Biochemist: What are the two sequences?

Structural biologist: The target, a cyanobacterial peptidoglycan binding-like domain-containing protein: MSAMTNIETNGKSTVSTATIPASASVQSAAVQSRGIDLPLLKLGAAGEAVRFAQQRFIANGYRIGFNGQYGPQMKAAVEHFQRNYGGLVVDGIIGENTWRVLCDGDAEFRRLGRTFRVRFQTTKYPYDVNMPELYQGSVGDAVECLQLRLYDNGFFLFIDGIFGPKTLEVVKAFQRREGLKVDGIVGVQTWRKLGE

The starting antibody Fv: VH: QVQLVQSGAEVKKPGSSVKVSCKASGYTSRLRFINWVRQAPGQGLEWIGQINTNNGKTNYNAKFQGRVTITVDKSTTTAYMELSSLRSEDTAVYFCAGVALGVSLNALDYWGQGTTVTVSS VL: DIQMTQSPSSLSASVGDRVTITCKASQDIRSFLAWYQQKPGKAPKFLIYYTDDRAWGVPDRFSGSGSGTDFTLTISSLQPEDFATYFCQQGYNYPRTFGQGTKLEIK

A model of the two together, with the target as the first chain:
Amino acid sequence: MSAMTNIETNGKSTVSTATIPASASVQSAAVQSRGIDLPLLKLGAAGEAVRFAQQRFIANGYRIGFNGQYGPQMKAAVEHFQRNYGGLVVDGIIGENTWRVLCDGDAEFRRLGRTFRVRFQTTKYPYDVNMPELYQGSVGDAVECLQLRLYDNGFFLFIDGIFGPKTLEVVKAFQRREGLKVDGIVGVQTWRKLGE
Amino acid sequence: QVQLVQSGAEVKKPGSSVKVSCKASGYTSRLRFINWVRQAPGQGLEWIGQINTNNGKTNYNAKFQGRVTITVDKSTTTAYMELSSLRSEDTAVYFCAGVALGVSLNALDYWGQGTTVTVSS
Amino acid sequence: DIQMTQSPSSLSASVGDRVTITCKASQDIRSFLAWYQQKPGKAPKFLIYYTDDRAWGVPDRFSGSGSGTDFTLTISSLQPEDFATYFCQQGYNYPRTFGQGTKLEIK
Repeated sequence: MSAMTNIETNGKSTVSTATIPASASVQSAAVQSRGIDLPLLKLGAAGEAVRFAQQRFIANGYRIGFNGQYGPQMKAAVEHFQRNYGGLVVDGIIGENTWRVLCDGDAEFRRLGRTFRVRFQTTKYPYDVNMPELYQGSVGDAVECLQLRLYDNGFFLFIDGIFGPKTLEVVKAFQRREGLKVDGIVGVQTWRKLGE
Repeated sequence: QVQLVQSGAEVKKPGSSVKVSCKASGYTSRLRFINWVRQAPGQGLEWIGQINTNNGKTNYNAKFQGRVTITVDKSTTTAYMELSSLRSEDTAVYFCAGVALGVSLNALDYWGQGTTVTVSS
Repeated sequence: DIQMTQSPSSLSASVGDRVTITCKASQDIRSFLAWYQQKPGKAPKFLIYYTDDRAWGVPDRFSGSGSGTDFTLTISSLQPEDFATYFCQQGYNYPRTFGQGTKLEIK
């Protein structure tokens, strides 16, 4: 297989977790102009969100570490990606525009035998920047990323940033296909599979 | 798995324009960029520009800026390169080339067969 | 613009020989370097990307190495079908640029 092998949307969606307005929603309701965002990542970050981003860069052909540590090697890859994709700010920072493009990708490529390659890595940053947990009722840029990853994994759904009944159905189908707990909740294990 | 088929040879007069097409078939959803590269007789390869098939953003070699337009028609999976104000030194084989895997590589993975453009009076 | 300089411009070799072609960038391009093979009258054929990753179906006698500004394509045991012109290309930045080519001929 030849090594072949990147879109940006504006702004942040407003948030209403109307299906789950529970105890956490008092403060969320006060900030209804925003949804659940993906974390901003830059040099010095570490965590499951960095690991997920690394999966996406490696899938795009970058030879970087896979340890959840945003070091200089990763920063160089981010800047190269931003420069060469077109229409992104070249700042070495993964914000919402870079996240959306990074979440869009061809998951079928991995099923043709391409695997992640491990590079020399060090661990020096606190491992505290994680992907958000998503479930029915979640809204925002993180839900758009989820929907993009599901779409690129072969599931048809509307990419609207709203975790509705269709998104729940598709998440459960994805979890079943991947041998995960079929609970409709996108946590660490589901995000790890979505990043592949 | 992607095939790129280009339009046929063209003979043009100086000062005119040429529009070369490049139709993609196969796993075209994997194409992220279409590039145009030319090769004058007996010469090396010269990059003209590219288009991002997702957002339509183009990047042109400054040598051709103002004379080249690269477009894509997603409904027909066809890219186009139009070069205007033709001169005799524009005589070359024009290739389209696709980047399908690994945006980071910006390598030209799939190539069309080439289109000969001859500019003569 | 990043200039890519290949050497030699041409070389003659026999089947079975080990040949080495070099490519030098005018500035640091990290590892964003690809190699292509072109036969007369044909489109270039994608060989190697990211300095040393072989494209699908490329024989393992083709290998790449290097980083930064200095890169090498090696053919470990030359076959009759390997006589062609070889080009390097940087993908680090715009505009994309190619080396001038290295013509590999049968002795």

Numbering runs sequentially along each chain. All structures and outcomes here are computed predictions, untested by experiment.

Biochemist: Where does the antibody sit?

Structural biologist: Across the target's helical residues His80, Phe81, Asn84 and Tyr85, and the neighbouring stretch from Asn60 to Arg63. Heavy-chain CDR-H1 and CDR-H2 meet Tyr85, CDR-H3 reaches Phe81, and the light chain covers Tyr62, Arg63 and His80. Both chains touch Asn84.

Biochemist: What does heavy-chain G102L with light-chain F32L do?

Structural biologist: It scores far below the start. Heavy-chain Gly102 in CDR-H3 only grazes target Asn60 and Gly61, while light-chain Phe32 in CDR-L1 lies against Tyr62 and His80. The variant cannot be placed reliably. Leucine might crowd the first position or poorly replace the ring at the second.

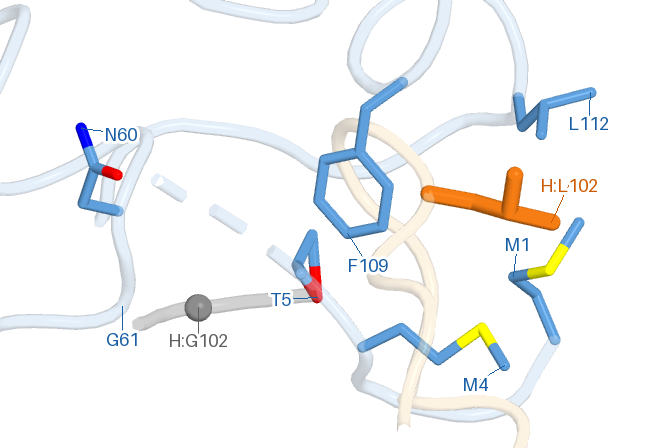
Heavy-chain G102L on the starting pose near target Asn60 and Gly61, with the old side chain gray, the new one orange and target residues blue. In every panel, a dashed line is a polar contact in that particular model; only those that persist from model to model count as bonds in the text.

Biochemist: And heavy-chain F33L/N55Y?

Structural biologist: Predicted binding is sharply reduced. Phe33 in CDR-H1 rests on target Tyr85, and Asn55 in CDR-H2 hydrogen-bonds to the target's Gly86 backbone. The swaps remove an aromatic ring and a compact amide together, and with the resulting pose uncertain, I cannot separate their effects.

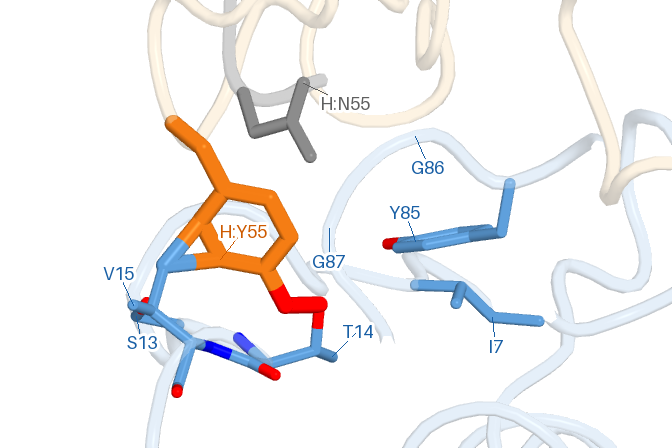
Heavy-chain N55Y beside target Tyr85, Gly86 and Gly87.

Biochemist: How about heavy-chain R30S/N55H?

Structural biologist: It comes out far behind in the prediction. Arg30 in CDR-H1 forms a salt bridge with target Asp106, which serine cannot supply, and histidine may not reproduce Asn55's bonding geometry. No dependable pose emerges to settle it.

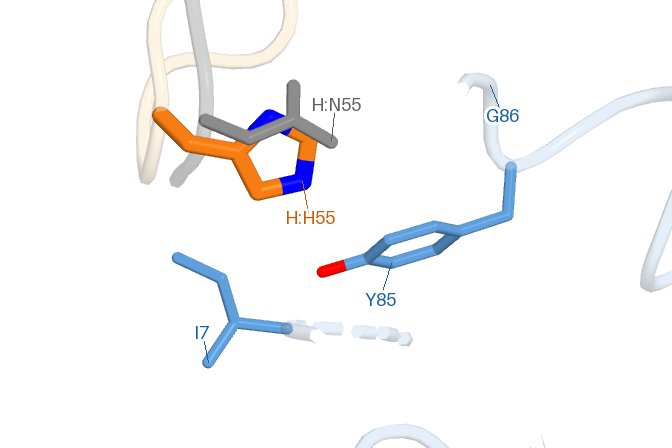
Heavy-chain N55H on the starting pose, near target Tyr85 and Gly86.

Biochemist: Heavy-chain N55S/N106G?

Structural biologist: That underperforms in silico, though less severely, and its placement is unclear. Serine may be too short to reach target Gly86, while glycine removes the CDR-H3 side chain lying against target Asn84.

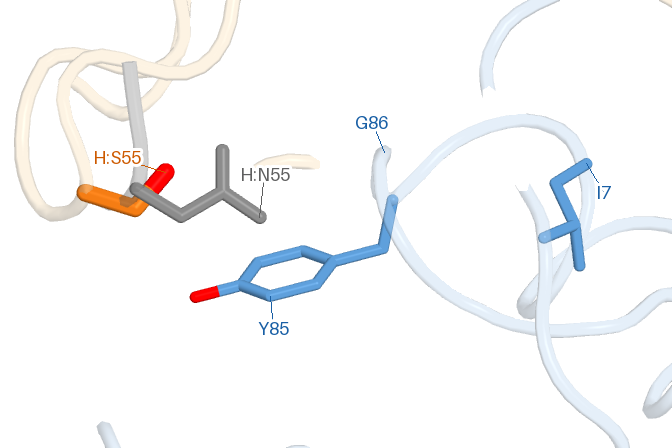
Heavy-chain N55S with target Tyr85 and Gly86.

Biochemist: What happens with heavy-chain V103S/L105K?

Structural biologist: The pair is predicted to impair binding greatly. In CDR-H3, Val103 sits against target Phe81 and Leu105 brushes Gly61. Both become polar, and no trustworthy pose remains. Serine would be a poor partner for a phenyl ring, though the new charge could also be responsible.

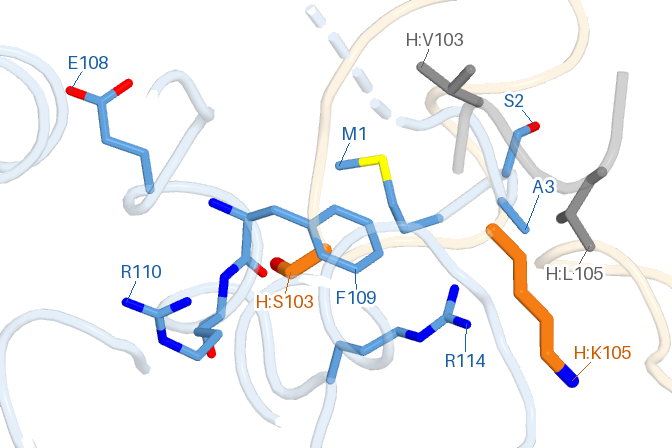
Heavy-chain V103S/L105K on the starting pose, with target Glu108, Phe109 and Arg110.

Biochemist: And heavy-chain K57F/G102S?

Structural biologist: It scores above the start and becomes the incumbent. In CDR-H2, Lys57 hardly reaches target Gly86 and Gly87, whereas phenylalanine settles against them. Glycines leave their backbone exposed, which can suit a flat ring. Ser102 turns a glancing contact with target Asn60 into a close one, with a hydrogen bond to its backbone. The pose also moves, so neither swap gets sole credit.

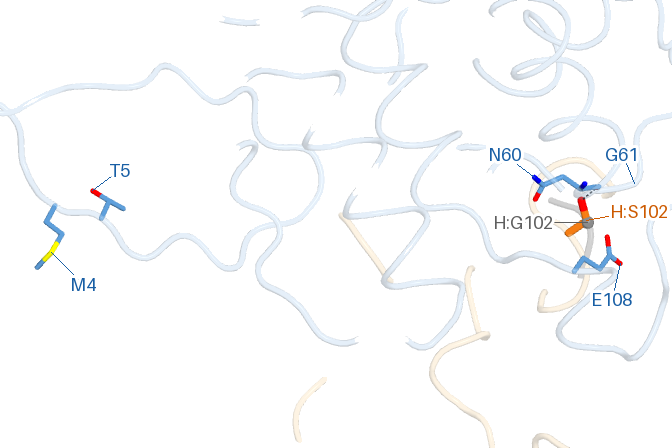
Heavy-chain G102S near target Asn60 and Gly61.

Biochemist: What about heavy-chain R32K/L105G?

Structural biologist: Predicted binding is improved, and both swaps are carried forward. Arg32 in CDR-H1 only skirts target Asp104, Gly105 and Asp106, but the shorter lysine forms a salt bridge with Asp104. Gly105 in CDR-H3 gives up leucine's contact with target Gly61, perhaps making room for the antibody to resettle.

In the shifted pose, light-chain Phe32 reaches Gly61, light-chain Ser31 meets Arg63, and heavy-chain Asn52 lies against Tyr85. Heavy-chain Ser102 loses its hold on Asn60, and heavy-chain Asn106 leaves Asn84.

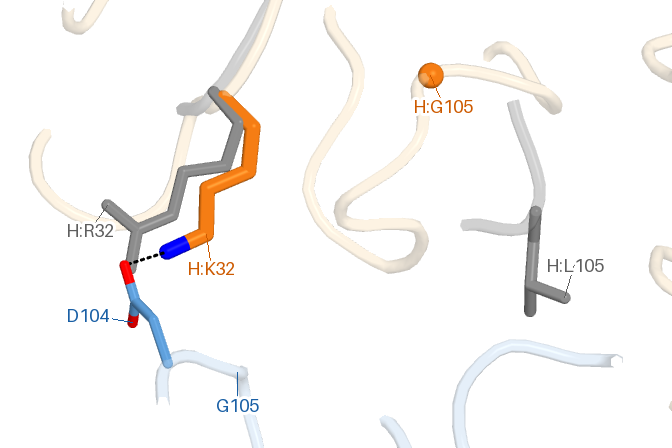
Heavy-chain R32K/L105G near target Asp104 and Gly105, with the previous binder overlaid on the new pose.

Biochemist: Heavy-chain N55Y with light-chain T51E?

Structural biologist: It falls far below the incumbent in the prediction, with no credible placement. Light-chain Thr51 in CDR-L2 is just within reach of target Arg63, so glutamate looks chemically reasonable. However, heavy-chain Asn55 and its bond to Gly86 are again replaced. Every variant changing that asparagine has lost ground, which suggests it matters, although each carries another swap.

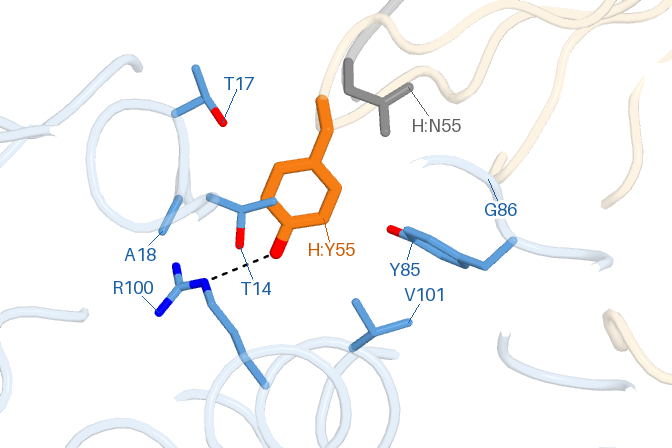
Heavy-chain N55Y among target Tyr85, Gly86 and Val101.

Biochemist: How does heavy-chain F57L with light-chain S31Y fare?

Structural biologist: Predicted binding is essentially unchanged, so the incumbent stays. Heavy-chain Leu57 keeps little of the ring's contact with target Gly86 and Gly87. In CDR-L1, Tyr31 trades serine's bond to the target's Gly61 backbone for one to Arg63's, staying against Arg63 and adding Tyr62. As the pose shifts, light-chain Asp53 gains a salt bridge with Arg63, while light-chain Phe32 leaves Gly61. Gains and losses may cancel.

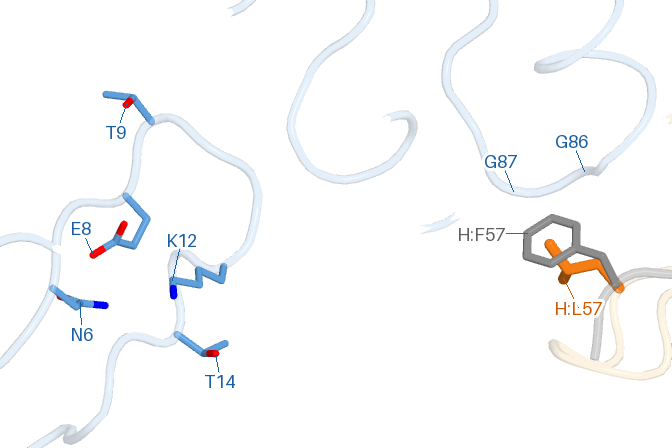
Heavy-chain F57L beside target Gly86 and Gly87.

Biochemist: And heavy-chain F57K/S104G?

Structural biologist: That scores far below the incumbent. Lys57 merely grazes target Gly87, where phenylalanine covers both glycines. In CDR-H3, Ser104 has only faint contacts with target Tyr62, Phe81 and Asn84, and glycine makes backbone hydrogen bonds with Asn60 and Asn84 in an altered pose. Those bonds apparently cannot offset what is lost, possibly the ring.

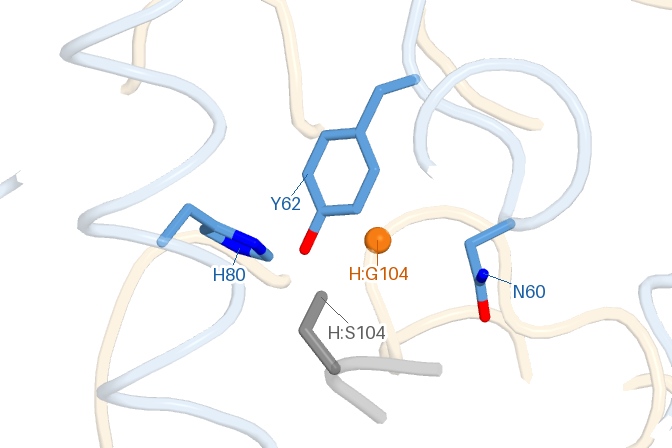
Heavy-chain S104G near target Asn60, Tyr62 and His80, with the incumbent overlaid on the new pose.

Biochemist: Heavy-chain Y110W with light-chain F32N?

Structural biologist: It underperforms badly in silico, leaving the pose unresolved. Heavy-chain Tyr110 in CDR-H3 has no consistent target contact, whereas light-chain Phe32 spans Gly61, Tyr62 and His80. A small amide there is the likelier problem, though tryptophan could disturb the antibody itself.

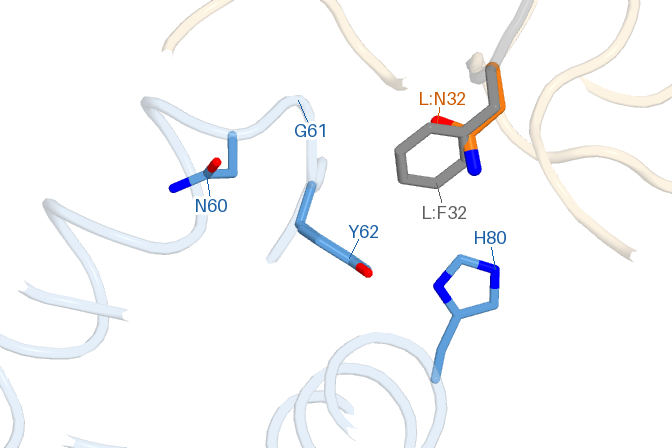
Light-chain F32N on the incumbent's pose, with target Gly61, Tyr62 and His80.

Biochemist: What does heavy-chain N54Y/S104G give?

Structural biologist: It comes out about level in the prediction and is not kept. Asn54 in CDR-H2 hydrogen-bonds to target Tyr85, which tyrosine scarcely touches. Gly104 again bonds backbone to backbone with target Asn60. The pose shifts, bringing heavy-chain Ser102 against Asn60 and Val103 against Asn84, but breaking heavy-chain salt bridges from Lys32 to Asp104 and Arg30 to Asp152. Since Gly104 can be tolerated, suspicion for the earlier drop leans toward Lys57.

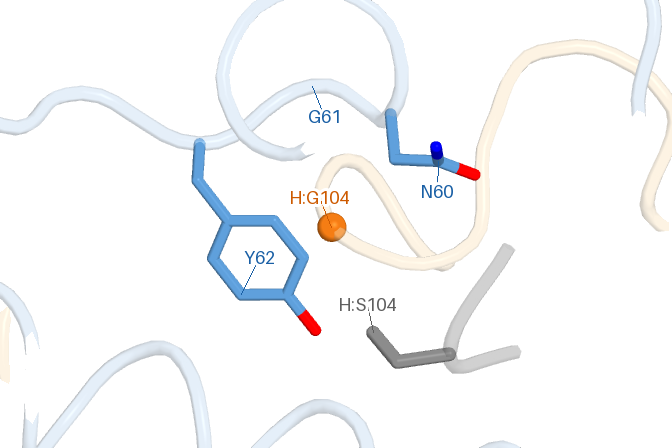
Heavy-chain S104G near target Asn60, Gly61 and Tyr62, with the incumbent overlaid on the new pose.

Biochemist: And light-chain Y49L/Y92N?

Structural biologist: This variant outperforms the incumbent in silico and replaces it. Framework Tyr49 makes no lasting target contact, but leucine finds a hydrophobic partner in target Phe109. In CDR-L3, Asn92 keeps tyrosine's contact with target His80 and its backbone bonds to His80 and Asn84, and adds another hydrogen bond to His80. Light-chain Arg30 now also lies against His80 and bonds to it, perhaps because the smaller neighbour leaves room. Either swap could drive the gain.

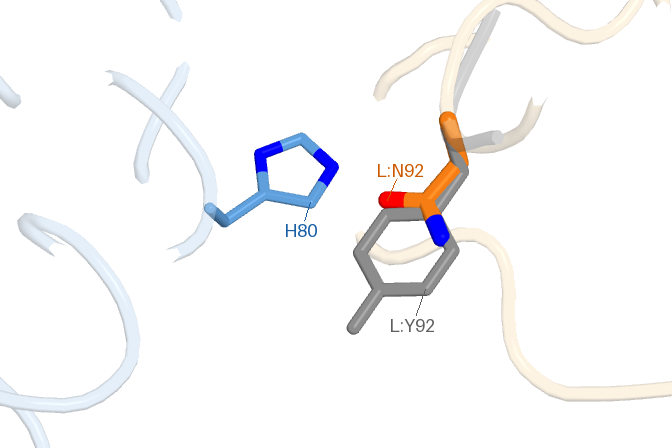
Light-chain Y92N beside target His80.

Biochemist: What about heavy-chain F57L with light-chain F32Y?

Structural biologist: Predicted binding is greatly reduced, and the antibody has no well-defined position. Heavy-chain Phe57 loses its ring over target Gly86 and Gly87, but Leu57 was tolerated earlier with a different partner swap. That points tentatively to light-chain Tyr32, whose hydroxyl may not fit among target Gly61, Tyr62 and His80.

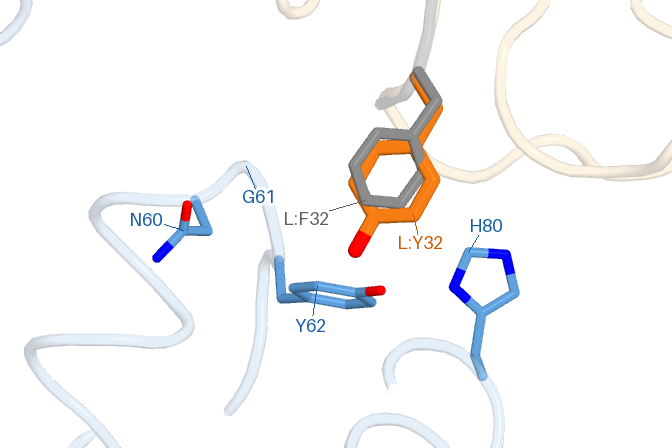
Light-chain F32Y on the incumbent's pose, with target Gly61, Tyr62 and His80.

Biochemist: Heavy-chain F57K with light-chain Y94F?

Structural biologist: It lands far behind in the prediction, without a reliable pose. Light-chain Tyr94 in CDR-L3 rests on target Asn84 and hydrogen-bonds to its backbone, and phenylalanine lacks the hydroxyl for that. Heavy-chain Lys57 again removes the ring covering the target's glycines, so both could contribute.

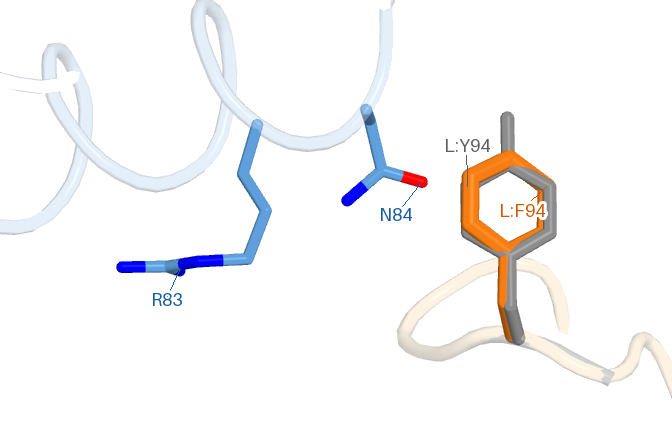
Light-chain Y94F on the incumbent's pose, near target Arg83 and Asn84.

Biochemist: Which design is best overall?

Structural biologist: The one combining heavy-chain R32K/K57F/G102S/L105G with light-chain Y49L/Y92N. It scores far above the start, with a confidently predicted interface.

Its sequence: VH: QVQLVQSGAEVKKPGSSVKVSCKASGYTSRLKFINWVRQAPGQGLEWIGQINTNNGFTNYNAKFQGRVTITVDKSTTTAYMELSSLRSEDTAVYFCAGVALSVSGNALDYWGQGTTVTVSS VL: DIQMTQSPSSLSASVGDRVTITCKASQDIRSFLAWYQQKPGKAPKFLILYTDDRAWGVPDRFSGSGSGTDFTLTISSLQPEDFATYFCQQGNNYPRTFGQGTKLEIK

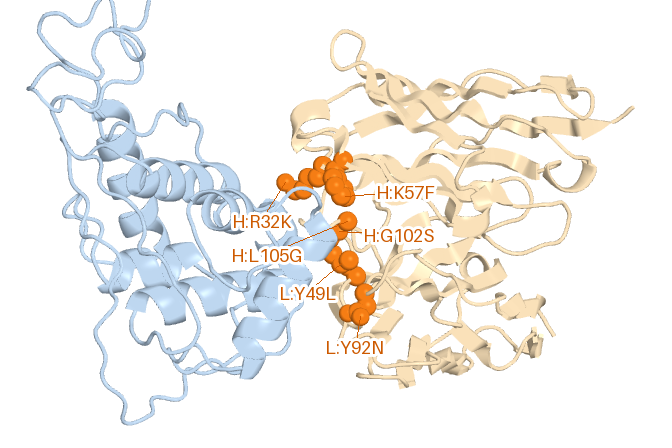
The final complex, with the target pale blue, the binder pale orange and side chains differing from the start as orange spheres.

Biochemist: So what does this target want from a binder?

Structural biologist: The predictions favor aromatic rings at the core: light-chain Phe32 against target Gly61, Tyr62 and His80, heavy-chain Phe33 against Tyr85, and heavy-chain Phe57 over Gly86 and Gly87. Aliphatic side chains suit the target's phenylalanines, with heavy-chain Val103 at Phe81 and light-chain Leu49 at Phe109.

They also favor hydrogen-bonding groups: heavy-chain Asn52, Asn54 and Asn55 along Tyr85 and Gly86, light-chain Arg30 and Asn92 at His80, and light-chain Tyr94 and Arg96 at Asn84. Opposite charges complete the edges, pairing heavy-chain Lys32 with Asp104, and light-chain Asp52 and Asp53 with Arg63 and Arg114.

They argue against replacing light-chain Phe32, even with tyrosine, replacing heavy-chain Asn55, or returning lysine to heavy-chain position 57. Because the swaps come in pairs, each single-position preference remains an inference.